Researcher: How can a small helical protein grip a surface of β-strands where greasy side chains lie among charged ones, which are costly to strip of water? The target is an RCK C-terminal domain-containing protein: MVDVRRVTLPGVGVLHSITTADGAEVAVVAHRTGRSDLVSRPAGARDDDEAITVRLEEEEAHTVAELLGGTRIVESIAELDELPGVPIDWVTIDAEDAIADRPLGQVPAASGVAIVAVVRDDRAHPSPAPDFIVRPGDTIVAVGPTEGIEAVFRAIHEGSAGGSEA

The starting minibinder has 87 residues: SNYAKEVLEKNKPAIFEQAFLILEEAIKEGKTLAGKIAAKYATMLLVVLGGLPIKEVKKTVEKVWKSGSLEKAKKTMEEFEKIVFNN

Folding the sequences together gives this model.
Amino acid sequence: MVDVRRVTLPGVGVLHSITTADGAEVAVVAHRTGRSDLVSRPAGARDDDEAITVRLEEEEAHTVAELLGGTRIVESIAELDELPGVPIDWVTIDAEDAIADRPLGQVPAASGVAIVAVVRDDRAHPSPAPDFIVRPGDTIVAVGPTEGIEAVFRAIHEGSAGGSEA
Amino acid sequence: SNYAKEVLEKNKPAIFEQAFLILEEAIKEGKTLAGKIAAKYATMLLVVLGGLPIKEVKKTVEKVWKSGSLEKAKKTMEEFEKIVFNN
């Protein structure tokens, strides 16, 4: 039987983690927005070694669970929605994201949602202006209703035109 | 950006309390991956609030987390609170 650690992250989601038989550590952070972070640290890793983090969209997380042979229990979206705290989440910009190298103001508005900060090179840019140019590696932080945050992050990735072929 | 300022100011007390709760969980977990992740999330919430240098927040949160001391966490958050809310 595997001990599962569970940590509530108010406003953000729930973290579950295990230690494998070989001494590695694996964690999953289920975000209220429906995204997950899959994090691993190999056996024998030093305290200051970076854990490997992969952010998974909801459908990707489902697929990973299936690949691992799981057809069973996943914490429900309803239980995540009942978690306390003001919803807050963030996304790190990839060079392939639609917003990369463009003004932040191109991100469509969502009711009740604000981009409250951009973090770049260990520097926070609170309440950034619409003309702030977003770059790969930036972390954009949003506060507001979870469905609105999800819509904002989708637009960040796909752009206002949506669904452009690759 | 005035809208973003309004949303942040409205929610600042709640986000600060969320960061404190997450830091307490990080300490409870100790020097595990779960504790490390929680400490990083607490840092992110504190940085978003503004007025705190990121490097100092990262360093201080990590030090408190590794100390295992809830009392040190409370003192640290009281000092952060002074900066975040009173400038």

Modeller: Every structure and binding effect here is computed rather than measured.

Researcher: Suppose the binder takes I15→T. What happens to binding?

Modeller: Predicted binding decreases. In helix 1, isoleucine rests against target I88, which threonine hardly reaches. A smaller, polar side chain probably covers this hydrophobic spot poorly.

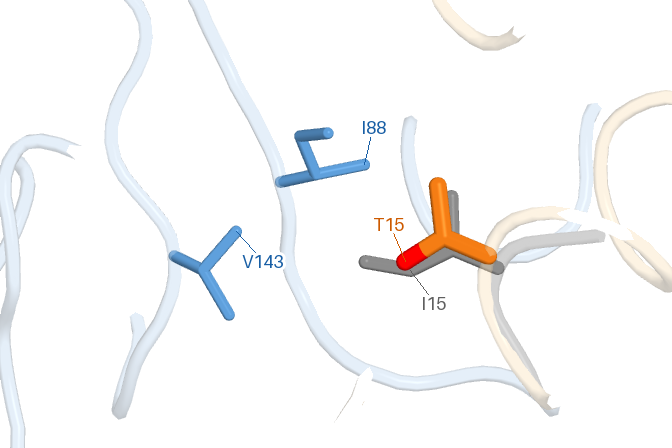
I15→T near target I88 and V143, with the old side chain gray, the new orange and target residues blue. Only one of the repeated predictions is pictured each time, with dashes for its possible hydrogen bonds; a bond that most other predictions lack is treated as absent in the text.

Researcher: Were the binder to carry L33→Y, how would it fare?

Modeller: Worse than the baseline, by prediction. This helix 2 leucine lies across target E25, V26, A27 and V39 through R41. Tyrosine loses V26, S40 and a backbone hydrogen bond to E25, perhaps because its ring sits less snugly.

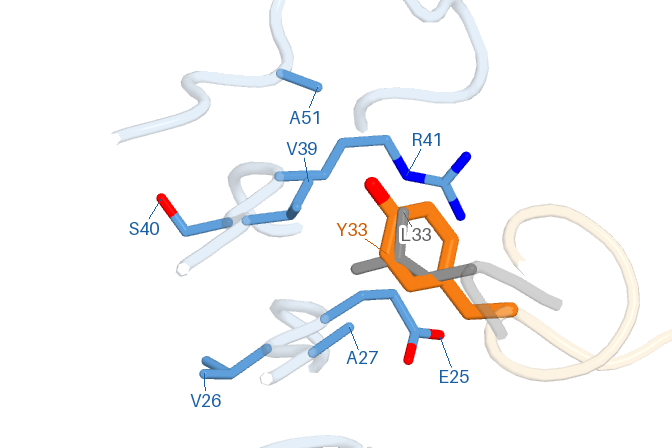
L33→Y among target E25, V26, A27, V39, S40 and R41.

Researcher: Is the Y41→D/M44→E candidate a weaker or stronger partner?

Modeller: Far weaker, as modelled. Y41 in helix 2 touches target L9, V12, V29 and W90 and hydrogen-bonds to H31 and D37. Aspartate keeps only W90, which binder position 44 touches before and after. Burying two acids is probably costly, though their effects cannot be separated.

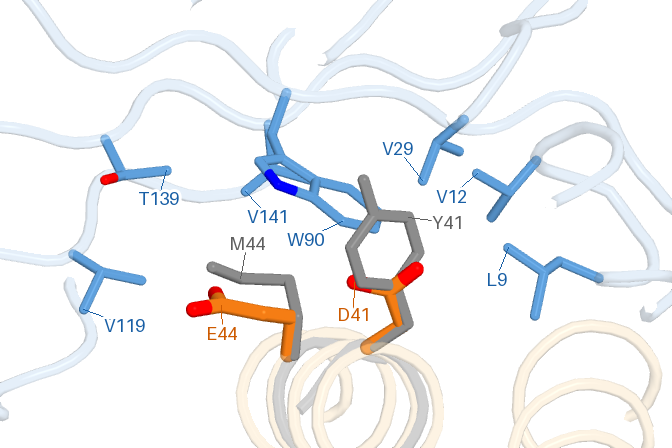
Y41→D/M44→E near target L9, V12, V29 and W90.

Researcher: What does N11→H do to the strength of the complex?

Modeller: Nothing notable is predicted. Histidine in helix 1 keeps target V86 and adds V143, while binder A14 loses V86, possibly an even trade. Asparagine stays.

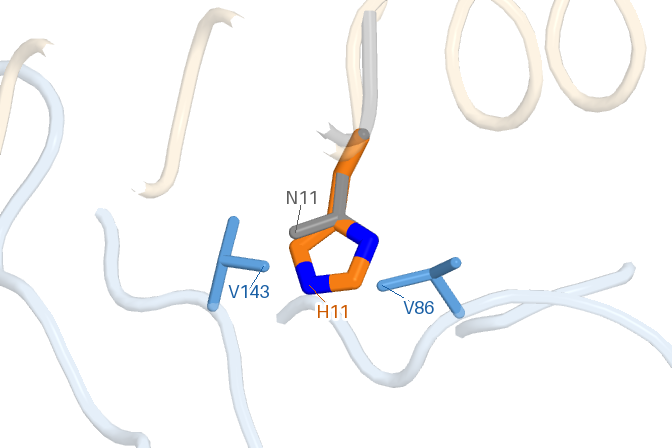
N11→H beside target V86 and V143.

Researcher: Rank Y3→F against the baseline.

Modeller: They look equivalent in the predictions, so tyrosine stays. Phenylalanine gives up a hydrogen bond from helix 1 to the backbone of target G112, but lies against G112, V113 and A114. The hydroxyl seems dispensable.

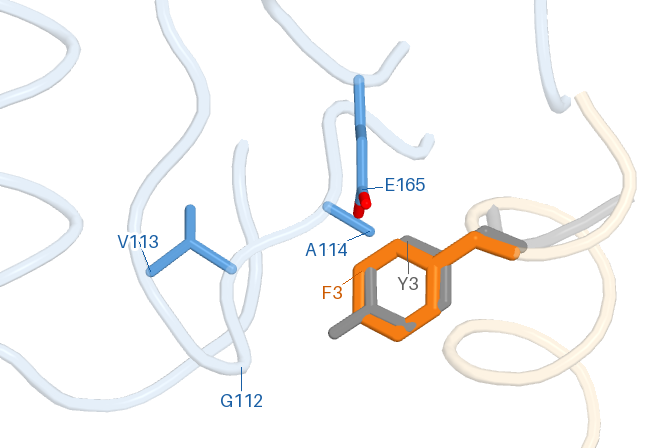
Y3→F beside target G112, V113 and A114.

Researcher: What's the verdict on I15→L?

Modeller: Favourable: predicted binding improves, and this becomes the baseline. Leucine keeps target I88 and adds V86, suggesting that its branching fits better. Binder I54 also gains target V119 and backbone hydrogen bonding with D122, although a few contacts elsewhere disappear.

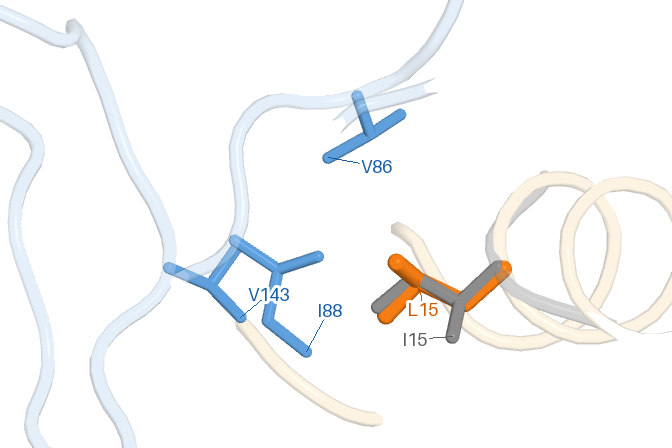
I15→L near target V86, I88 and V143.

Researcher: If M44→R goes in next, what happens?

Modeller: Binding is expected to decrease. Both side chains touch target W90 from helix 2, but binder I54 loses its new contacts. Arginine's charge may suit this nonpolar patch less well than methionine does.

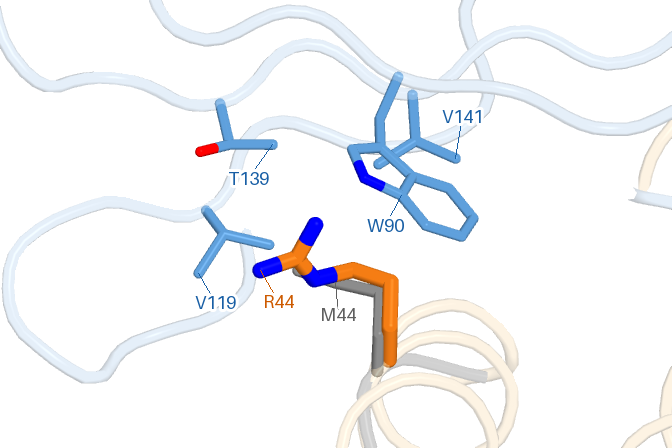
M44→R near target W90, V119, T139 and V141.

Researcher: How would a binder carrying L8→V/I37→Y fare?

Modeller: Likely worse, the predictions say. Position 8 in helix 1 still meets target V116. Position 37 in helix 2 keeps target V39 but trades target L15 for a hydrogen bond to T53. That may be a poor exchange, though the shorter valine could also contribute.

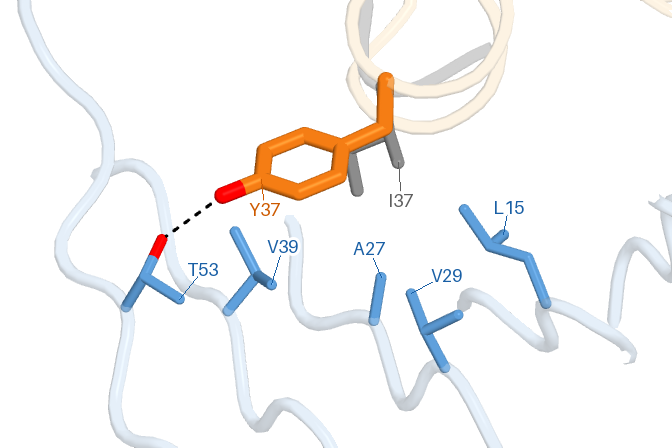
I37→Y near target L15, V39 and T53.

Researcher: Does S1→Y make a weaker or stronger partner?

Modeller: A far weaker one, as computed. The binder's terminal serine makes backbone-to-backbone hydrogen bonds with target S127 and P128, whereas tyrosine finds no lasting contact. Its bulk may keep the chain end away from that loop.

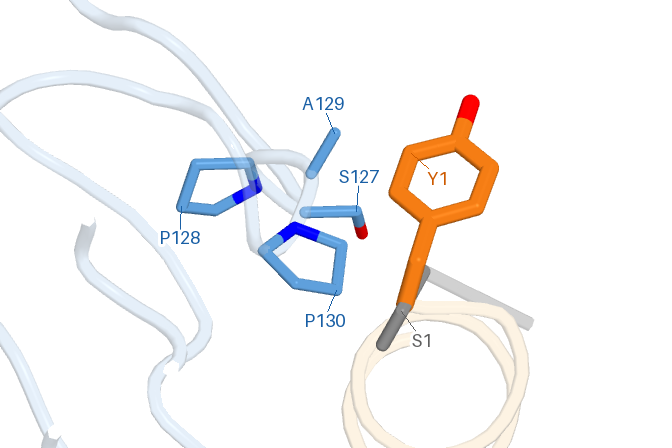
S1→Y beside target S127, P128, A129 and P130.

Researcher: What does E29→F/T32→Y do to the complex?

Modeller: It is predicted to strengthen it, and both substitutions join the baseline. At position 29 in helix 1, phenylalanine replaces a salt bridge to target R5 with packing against it, and keeps target V7. In the following loop, threonine only grazes R5, while tyrosine settles against it. Aromatic rings can lie along arginine's flat charged group, a plausible reason for the joint gain.

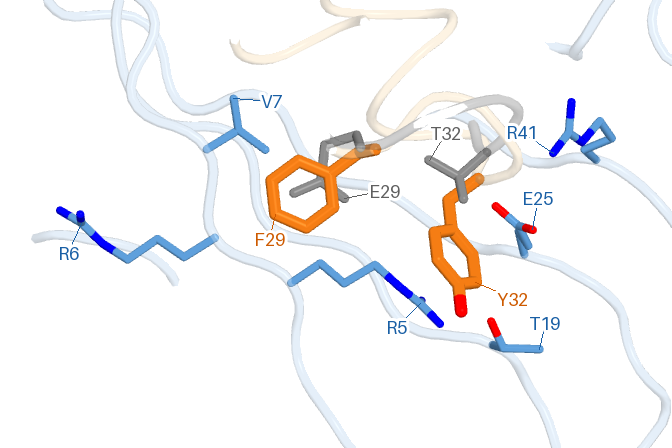
E29→F/T32→Y near target R5, V7, E25 and R41.

Researcher: Which binds more strongly, N11→R or the baseline?

Modeller: The baseline, by a wide predicted margin. Position 11 still touches target V86, but binder L21 loses target P10, and binder Y41 loses both hydrogen bonds. The local contact doesn't explain this; arginine may shift how the binder sits.

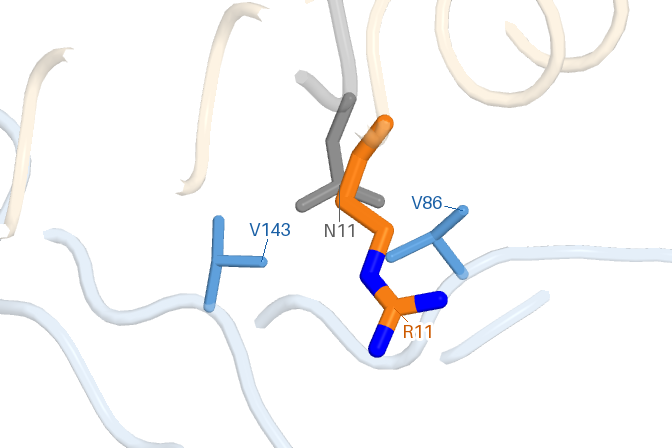
N11→R beside target V86 and V143.

Researcher: And the verdict on I22→R/F29→Y?

Modeller: Very unfavourable, with much weaker predicted binding. I22 covers target L9 and P10, and F29 covers target R5 and V7, yet neither replacement holds a stable contact. Charge facing a hydrophobic patch could loosen helix 1, but the added hydroxyl cannot be cleared of blame.

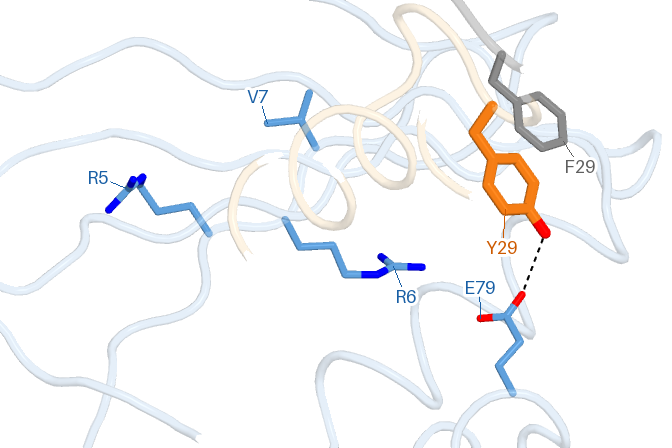
F29→Y near target R5, R6 and V7.

Researcher: What happens to binding with Q18→Y?

Modeller: Computed binding decreases. From helix 1, glutamine hydrogen-bonds to the backbones of target P10 and V86. Tyrosine adds contact with target G11 but keeps only the V86 bond. The amide seems better suited to bridging the two loops.

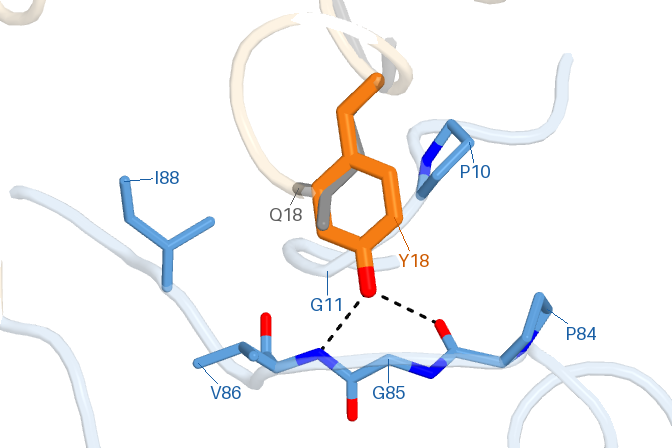
Q18→Y among target P10, G11, G85 and V86.

Researcher: Were the binder to carry Y32→R/Y41→L, how would it compare?

Modeller: It is expected to fare far worse. Arginine puts a positive charge beside target R5, where the ring lay. Leucine keeps target L9 and W90 but loses V12, V29 and the bonds to H31 and D37. Both changes plausibly hurt.

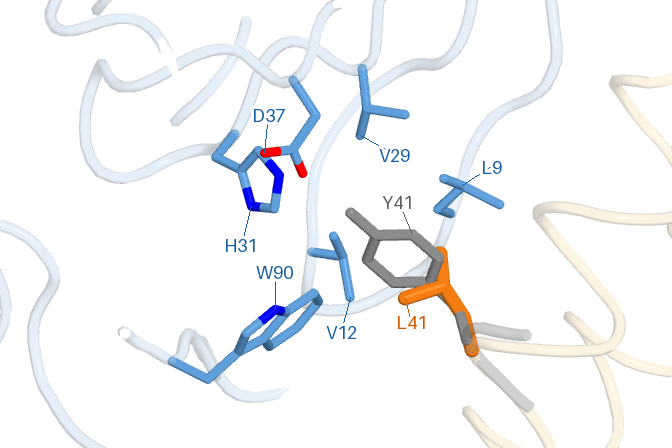
Y41→L among target L9, V12, V29, H31, D37 and W90.

Researcher: Is the A4→S/Y32→T candidate weaker or stronger?

Modeller: Weaker, as modelled. Serine in helix 1 keeps target S127 and adds a hydrogen bond to the backbone of target I115, while threonine merely brushes R5. Losing the ring may outweigh the new bond, but neither substitution is seen alone.

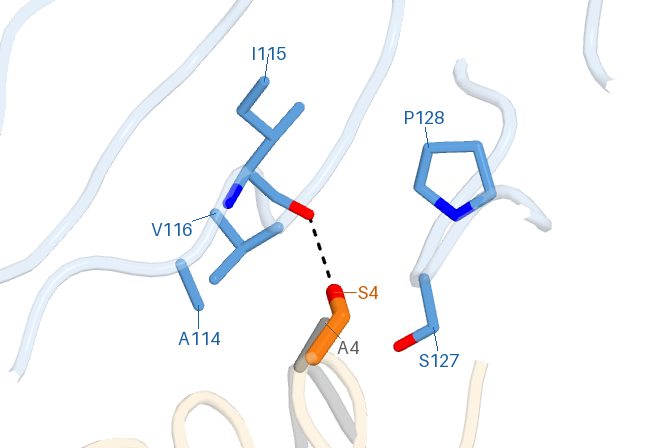
A4→S near target I115 and S127.

Researcher: Which design comes out best overall?

Modeller: The one carrying I15→L/E29→F/T32→Y, predicted to bind far better than the start, with a confidently modelled interface: SNYAKEVLEKNKPALFEQAFLILEEAIKFGKYLAGKIAAKYATMLLVVLGGLPIKEVKKTVEKVWKSGSLEKAKKTMEEFEKIVFNN

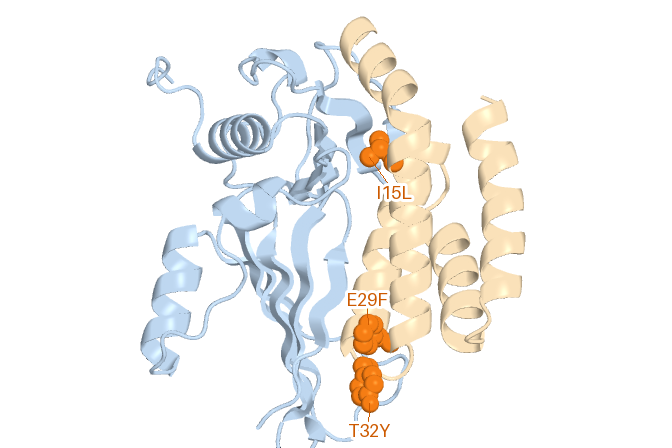
The final complex, with the target pale blue, the binder pale orange and the side chains of I15→L/E29→F/T32→Y as orange spheres.

Researcher: So what does this target want from a binder?

Modeller: The predictions favour well-fitted hydrophobic side chains: leucine at binder position 15 against target V86 and I88, leucine at 33 across the strands, and methionine at 44 against target W90. Paired substitutions suggest, less directly, keeping isoleucines at binder positions 22 and 37 and placing aromatics at 29 and 32 against target R5.

They also favour specific hydrogen bonds, from binder Q18 to the target's backbone and apparently from binder Y41 to target H31 and D37. Binder position 3 tolerates phenylalanine, and 11 tolerates histidine. They argue against tyrosine at 1, 18 or 33, threonine at 15, and arginine at 11 or 44. Every candidate that introduces a charged side chain at this interface is predicted to bind more weakly.